Q: What are the sequences, and how does the starting design sit?

The target, a phage protein from Desulfovibrio: MALASSTAALLGAAVTLASTAVGTWSAVSRQEEQRKQAEFSADMARRNAQVAEENARMAEEEARQTRADSYDAAVRKRQETSLLVGKQRAQAGASGAQIDSGSQLDSQLDLREKGELDALSIEEQGERAAYNQEVQAWNQRNAAQGSQARERQLRSKSSTDYLSLSKTLLNGAGRLGNNFDLFSGQGPRLP

The starting design, a 65-residue minibinder: SVLHRVQNFPPDSPPEEYIRMFRMVIREFRRILKNDPSLSPRLRQLINDVIELLKKVIEFLEPHL

A model of the two together, with the target as the first chain:
């Protein structure tokens, strides 16, 4: 989990910094350099989409693992409760108490209720955690689709408009990794 | 860490500083490829593709030195 997340974070940060470098230094470019800049921007949008897709896959796998682990933990909790009730019954029987009536029955029912509430809580917590991971996966797939659309726009334009579009997409991508002007007193420079 | 340095890199840096940073990032990715056996084949390929992207960005920056 932490290792894959750290590598994915570095991949995203590296692509963002590459976008910033090209955006910053494309302002001195000629028309031929602007075609190259558009190709770099399309490549970067493609790599951003791939990073987001990988993040989505990791979140989906974690959601599946969380559900499986939570189910297994709830099963183990129910098994623990059954064993505990069995031990209580054996102890009461050895002491001569009536096992299935009076305060002994009340104690067994309380123990079974507490165990089932704990098992249900484990399952609910696992389902909430898995749902949150699925929401993150959906967000990442939406981001991937946006980056793919940016890639297609940059690769399909052969007109003079691709320069303006490329600068807009690079500035958007670059700003995702940069601090906004509220913290620096001067916002990120846009090319 | 390399991630922290990338995240805090000044965007108005000169081209030589960008090139130095990208070379450092390439070295770190190569270290990860060598030392992390749990990487999926898909993630290994993405790392390699990003290394090649960074090499191209270095080539883009070199005429501006």
């Amino acid at each position: 989990m932490a290792l894959a997340s750290s590598t994915a974070a570095l991949l995203g940060a590296a692509v963002t910094l590459a976008s910033t470098a090209v955006g910053t230094w494309s302002a001195v470019s000629r028309q031929e350099e602007q075609r190259k800049q558009a190709e770099f921007s399309a490549d970067m949008a493609r790599r951003n989409a791939q990073v987001a897709e990988e993040n989505a896959r990791m979140a989906e796998e974690e959601a599946r693992q969380t559900r499986a682990d939570s189910y297994d933990a709830a099963v183990r909790k129910r098994q623990e409760t059954s064993l505990l009730v069995g031990k209580q019954r054996a102890q009461a029987g050895a002491s001569g108490a009536q096992i299935d009536s009076g305060s002994q029955l009340d104690s067994q029912l309380d123990l079974r209720e507490k165990g089932e509430l704990d098992a249900l809580s484990i399952e609910e917590q696992g389902e909430r955690a898995a749902y949150n991971q699925e929401v993150q996966a959906w967000n990442q797939r939406n981001a991937a689709q946006g980056s793919q659309a940016r890639e297609r726009q940059l690769r399909s334009k052969s007109s003079t408009d691709y320069l303006s579009l490329s600068k807009t997409l690079l500035n958007g991508a670059g700003r995702l990794g940069n601090n906004f002007d509220l913290f620096s007193g001067q916002g990120p420079r846009l090319p | 860490s390399v991630l922290h340095r990338v995240q805090n890199f000044p965007p108005d840096s000169p081209p030589e500083e960008y090139i130095r940073m990208f070379r450092m990032v390439i070295r770190e990715f190569r270290r990860i490829l060598k030392n992390d056996p749990s990487l999926s084949p898909r993630l290994r390929q993405l790392i390699n593709d990003v290394i090649e992207l960074l090499k191209k960005v270095i080539e883009f920056l070199e005429p501006h030195l």

A: The structures here are computed, as is every verdict on whether binding rises, falls or holds steady. The binder's three helices rest against a helical, largely nonpolar stretch of the target. Its first and second helices cover the target from Ala9 to Trp25. The third shares that surface and also reaches the target's Phe40 to Arg57, where binder Asp49 forms a salt bridge with target Arg47. Each variant is compared with the working design, the best so far.

Q: Is F29Y with L46F harmful or helpful?

A: Harmful, the predictions suggest. Binder Phe29, in the second helix, lies against target Leu10, Leu11 and Ala14, and Leu46, in the third, against Leu11, Gln50 and Val51. Adding a hydroxyl and a ring around the same target leucine may disturb the fit, but the variant has no reliable pose to show which matters.

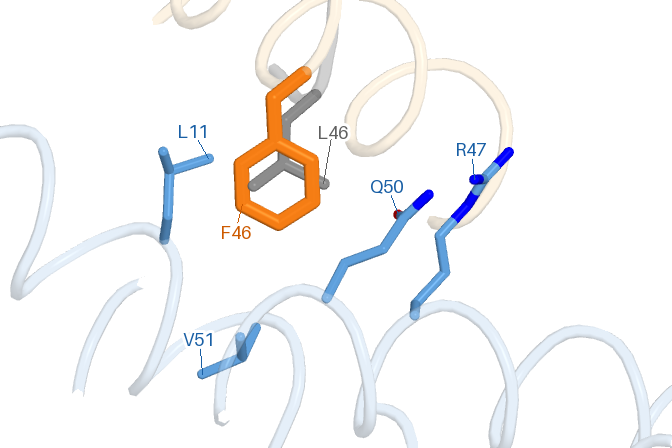
L46F near target Leu11, Arg47, Gln50 and Val51, with the old side chain gray, the new one orange and target residues blue. Throughout, dashed lines are the polar contacts of just the one model drawn; only those that persist from model to model count as bonds in the text.

Q: Should H64N go into affinity maturation?

A: It is optional; predicted binding is unaffected. Near the end of the third helix, binder His64 rests on target Trp25, which the smaller asparagine only grazes. Elsewhere, binder Arg42 gains a salt bridge to target Glu54. The starting design remains the working design.

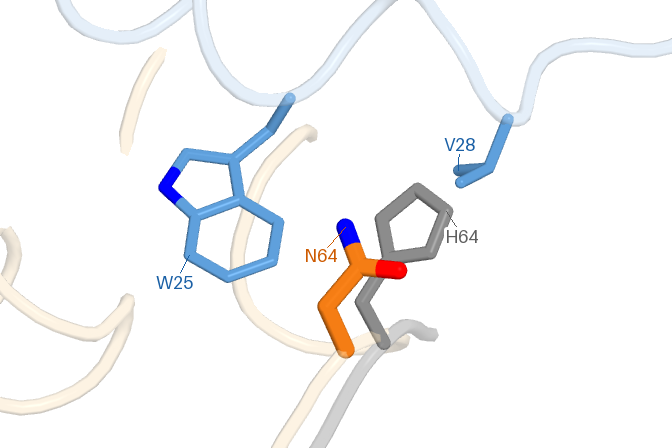
H64N beside target Trp25 and Val28.

Q: Tell me whether D49E affects binding.

A: It doesn't appear to in the model. Glutamate at this third-helix position keeps aspartate's packing and salt bridge with target Arg47. Arginine's flexibility probably accommodates either length of acid. Asp49 stays.

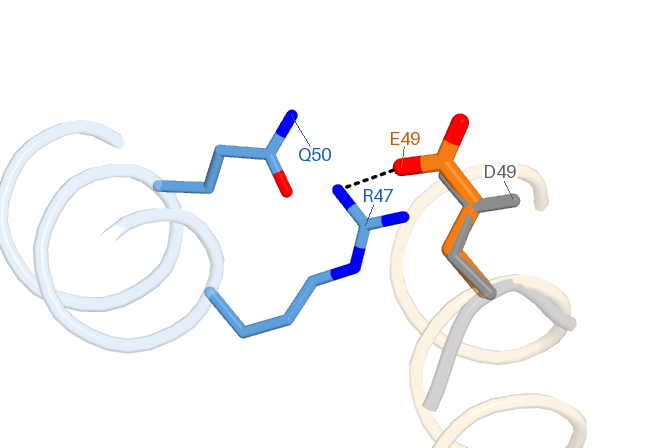
D49E with target Arg47 and Gln50.

Q: Weaker or stronger: the binder with P15L and L46Y?

A: Neither, by prediction, so both are set aside. At the start of the second helix, Leu15 meets target Trp25 as proline does. Tyr46 keeps target Leu11 but leaves Gln50 and Val51. The third helix also loses packing on target Phe40, Arg47 and Arg57, while binder Val6 gains Leu10.

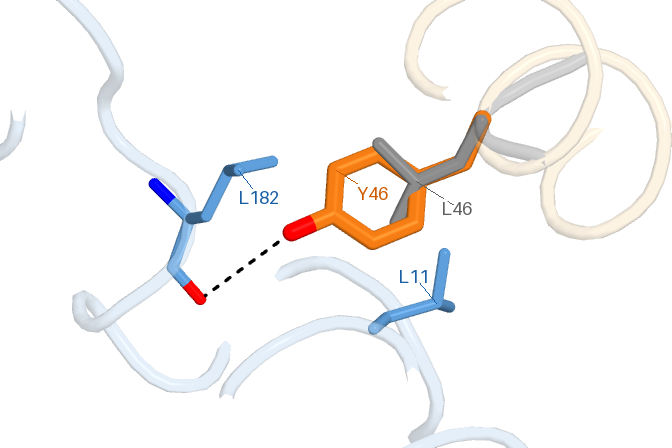
L46Y near target Leu11 and Leu182, with the old binder laid onto the new pose.

Q: Does F60M render the binder less effective?

A: No, it is predicted to be more effective, and joins the working design. Binder Phe60, late in the third helix, touches target Val22, Trp25 and Phe40. Methionine keeps Val22 and Phe40 but gives up Trp25, and binder Val57 loosens from Val22. A flexible chain may settle more easily here, though lost contacts do not themselves explain a gain.

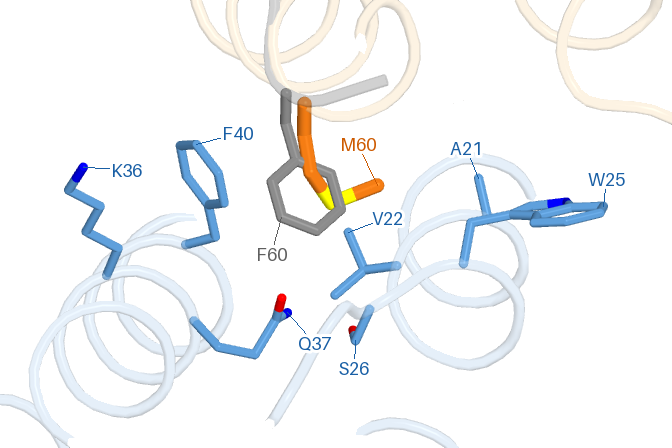
F60M among target residues including Val22, Trp25 and Phe40.

Q: Are V57A and H64N together expected to increase affinity?

A: Yes, an increase is expected, and both are carried forward. In the third helix, binder Val57 only skims target Ala18, Ala21 and Val22, whereas alanine packs against Phe40. Asn64 preserves the packing and backbone hydrogen bond that His64 by now makes with target Trp25. Binder Ser13 gains a backbone hydrogen bond to Trp25, Met21 reaches target Leu17, and Arg42 pairs with Glu54. A smaller residue at 57 may let the helices sit closer, but V57A is never tested alone.

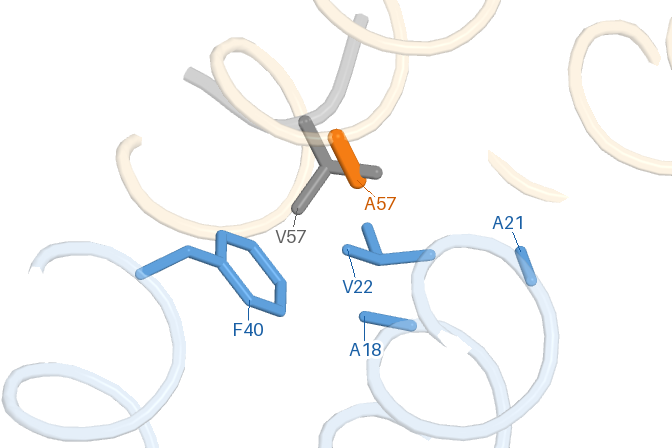
V57A with target Ala18, Ala21, Val22 and Phe40.

Q: Is V6A with L43V harmful or helpful?

A: Neither, apparently, in the model, and the working design stands. Binder Val6, in the first helix, contacts target Ala13 and Leu17, and Leu43, in the third, contacts Glu54. Their shorter replacements hardly reach the target. Binder Tyr18 and Met21 also leave Leu17, but Val25 and Glu28 gain target Leu10, perhaps compensating.

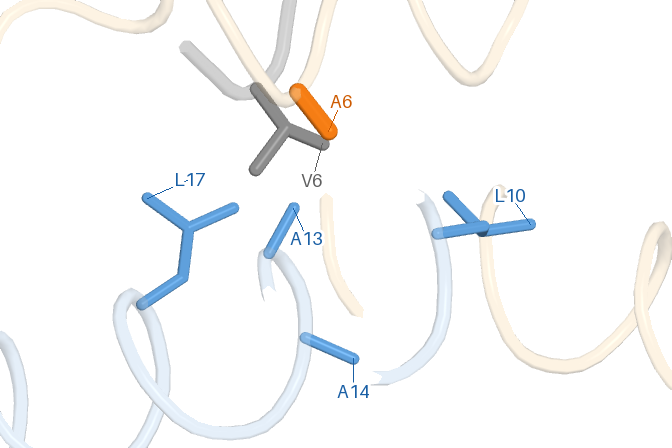
V6A facing target Leu10, Ala13, Ala14 and Leu17.

Q: Should L46F by itself go into affinity maturation?

A: No; it is predicted to undermine binding severely. Phenylalanine keeps leucine's contacts with target Leu11, Gln50 and Val51 and adds Glu54. However, binder Val6 loses target Leu17, Ile47 loses Thr7 and Val50 loses Arg47, despite some new contacts elsewhere. The ring may shift the binder unfavorably. Size alone is an incomplete explanation, since tyrosine is tolerated here alongside P15L, with different contacts.

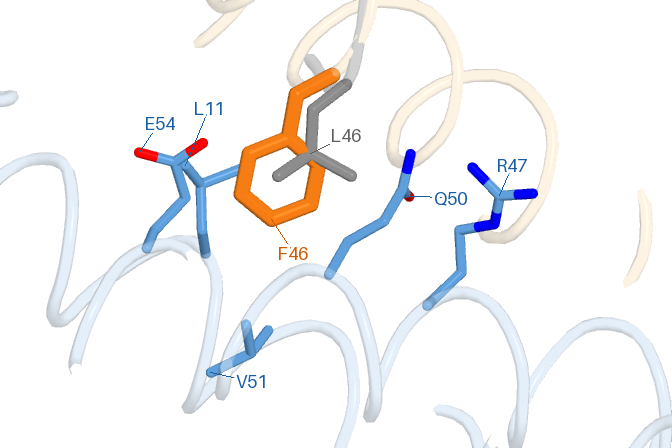
L46F among target Leu11, Arg47, Gln50, Val51 and Glu54.

Q: Tell me whether V6A, L43V and L54I together affect binding.

A: They seem to: predicted binding weakens. Ala6 and Val43 again make only glancing contact. Binder Leu54, in the third helix, rests against target Ala14, which isoleucine scarcely reaches. Since V6A with L43V is neutral on this same design, L54I is the likely cause. Branching nearer the backbone may keep it from filling the space above a small alanine.

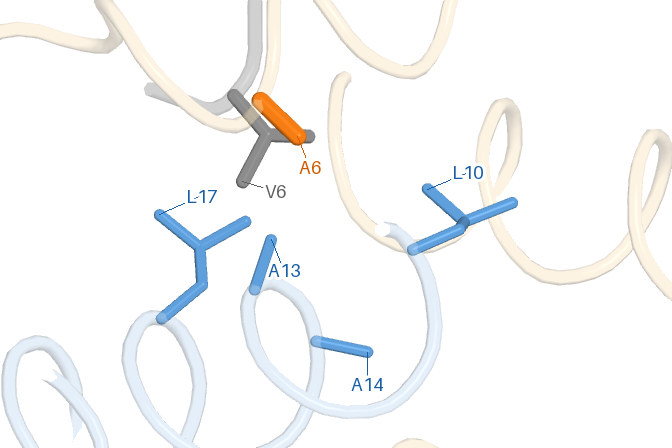
V6A opposite target Leu10, Ala13, Ala14 and Leu17.

Q: Weaker or stronger: the binder with M24I?

A: Neither, as modelled. Binder position 24, in the second helix, has no consistent contact with the target as either residue, so the interface probably has little preference. Met24 stays.

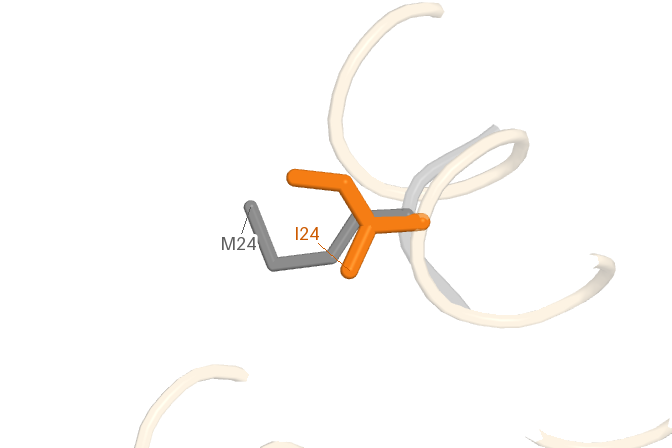
M24I, with no target residue close enough to draw.

Q: Does F22M render the binder less effective?

A: No; it is predicted to be equally effective, and is not adopted here. Methionine covers target Leu17, Ala18 and Ala21 from the second helix just as phenylalanine does, suggesting that nonpolar packing matters more than a ring. Binder Tyr18 gains target Thr20, and Leu53 and Ala57 gain Ala18, without a clear benefit.

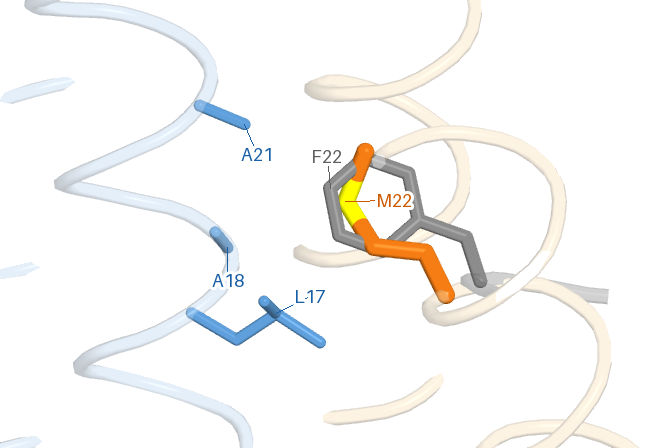
F22M against target Leu17, Ala18 and Ala21.

Q: Are P14A, F22W and A57T together expected to increase affinity?

A: No; a large decrease is expected, with no dependable pose. In the working design, the binder's loop residue Pro14 brushes target Trp25, Phe22 covers Leu17, Ala18 and Ala21, and Ala57 meets Phe40. Tryptophan and threonine may crowd the interface, and losing proline may loosen the loop, but their effects cannot be separated.

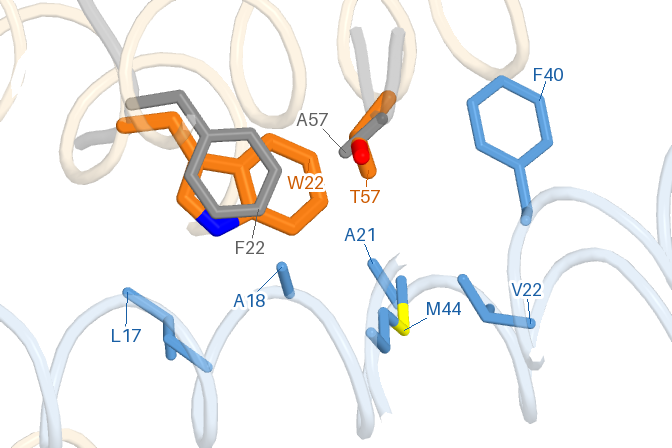
F22W and A57T with target Leu17, Ala18, Ala21, Val22, Phe40 and Met44.

Q: Is M21L harmful or helpful?

A: Harmful, according to the prediction. Binder Met21 extends from the second helix to target Leu17, while leucine makes only faint contact. Binder Leu61 also loses target Val22, although Val6 gains Leu10. Methionine's longer, unbranched chain seems better suited to spanning this gap.

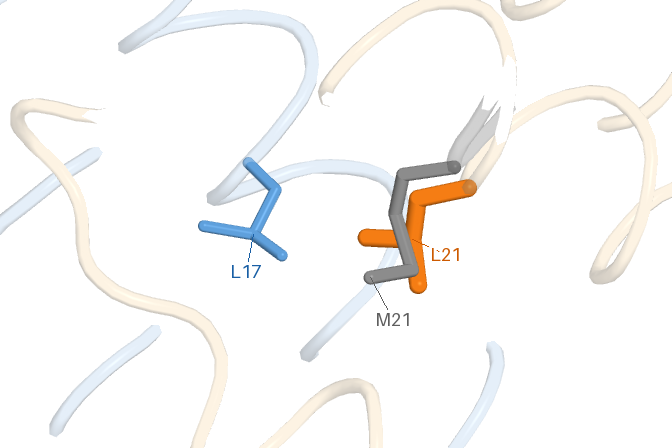
M21L beside target Leu17.

Q: Should P15A, F29V and D49E go into affinity maturation together?

A: No; predicted binding falls sharply, and no pose can be trusted. Binder Pro15 normally meets target Trp25, Phe29 covers Leu10, Leu11 and Ala14, and Asp49 pairs with Arg47. D49E alone is neutral on the starting design, so suspicion falls on the other two. Valine could leave a hollow where the ring sits, though that is not isolated.

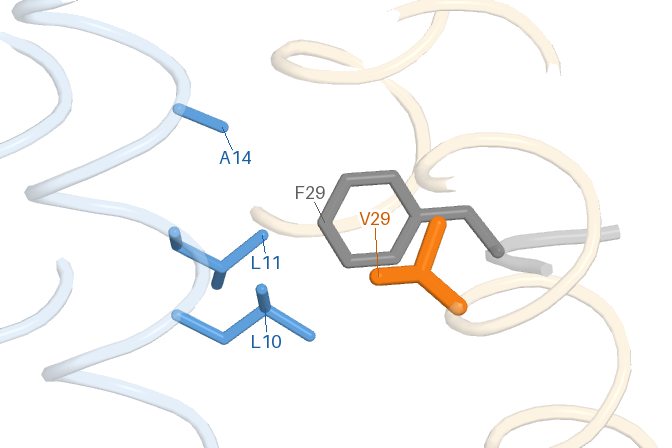
F29V with target Leu10, Leu11 and Ala14.

Q: Tell me whether Q7K, L61M and N64F together affect binding.

A: They seem to: modelled binding weakens greatly. In the first helix, Lys7 forms a salt bridge with target Asp181, where glutamine has no steady contact. Met61 keeps leucine's contacts with target Ala21 and Trp25 but loses Val22. Phe64 touches Trp25 and Val28, yet its side chain cannot replace asparagine's hydrogen bond. Binder Ser13 and Tyr18 also lose Trp25, and Met21 loses Leu17. The disruption around Trp25 plausibly outweighs the new charge pair.

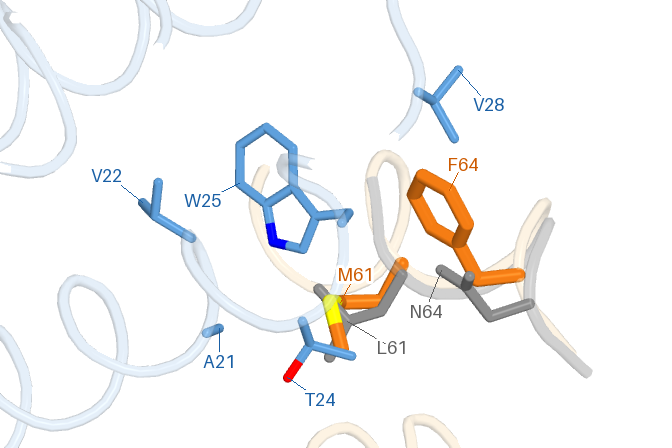
L61M and N64F near target Ala21, Val22, Thr24, Trp25 and Val28.

Q: Weaker or stronger: the binder with F22M, L43V and M60F?

A: Stronger, by prediction, and all three enter the working design. Met22 retains target Leu17, Ala18 and Ala21, while Val43 largely withdraws from Glu54. The restored Phe60 keeps methionine's contacts with target Val22, Gln37 and Phe40 and adds Ser26 and Lys36. Binder Tyr18, Glu28 and Leu53 gain target Thr20, Leu10 and Ala18, respectively. The ring may fit differently now that its neighbor at 57 is alanine, which would reconcile this with the earlier F60M result, but no single substitution can take the credit.

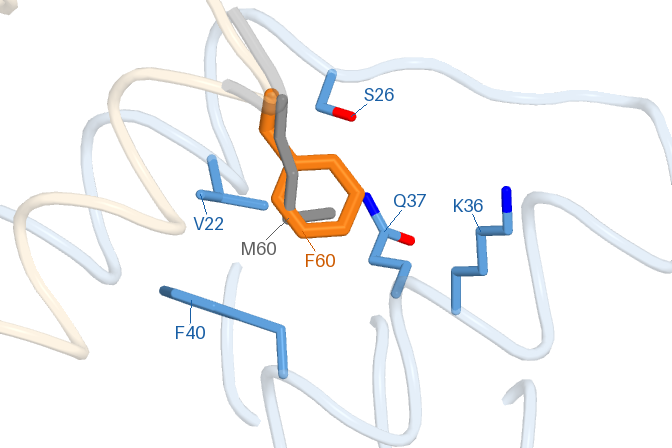
M60F among target Val22, Ser26, Lys36, Gln37 and Phe40.

Q: Does R42K render the binder less effective?

A: Yes, it is predicted to be less effective, so arginine stays. Binder Arg42, in the third helix, forms a salt bridge with target Glu54 and packs against Arg57 despite their like charges. Lysine loses both interactions yet remains near Arg57. Arginine's broad, flat tip probably offsets a repulsion that lysine cannot.

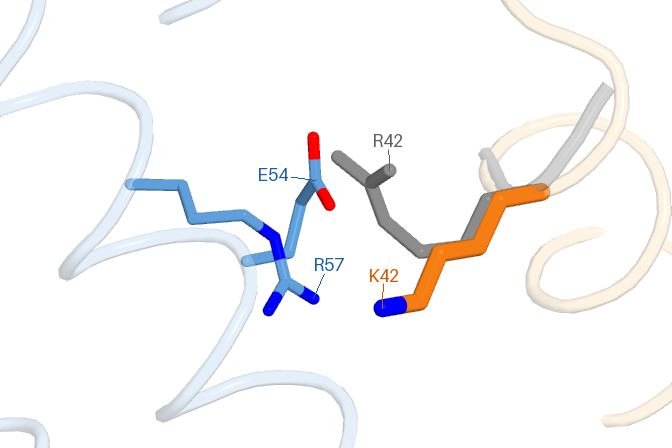
R42K with target Glu54 and Arg57.

Q: Which design comes out best overall?

A: The one carrying F22M, L43V, V57A and H64N, with position 60 back to phenylalanine. Its predicted binding is far better than the starting design's, and its interface is modelled with confidence.

Its sequence: SVLHRVQNFPPDSPPEEYIRMMRMVIREFRRILKNDPSLSPRVRQLINDVIELLKKAIEFLEPNL

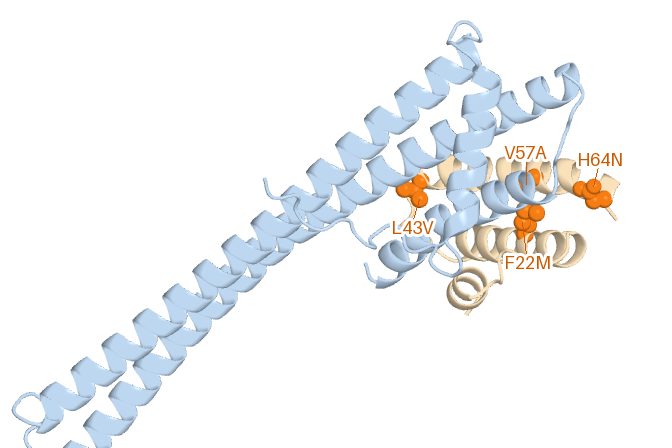
The final complex, with the target pale blue, the binder pale orange and side chains that differ from the start as orange spheres.

Q: What does this target want from a binder?

A: The predictions favor close nonpolar coverage of the target from Leu10 to Trp25 and around Phe40. On the binder, that means Phe29 and Leu46 around target Leu11, Leu54 over Ala14, Met21 reaching Leu17, and methionine or phenylalanine at 22. A small Ala57 goes with Leu53, Phe60 and Leu61, although the preferred residue at 60 seems to depend on its surroundings.

At the edges, they favor hydrogen bonds from binder Ser13 and Asn64 to target Trp25, an acid at 49 for target Arg47, and arginine at 42 for Glu54. Binder positions 6, 24 and 43 look more forgiving.

They disfavor Phe46, Leu21, Lys42 and probably Ile54. Replacing Phe29, or introducing Trp22, Thr57 or Phe64, also looks risky, though those substitutions appear only in combinations.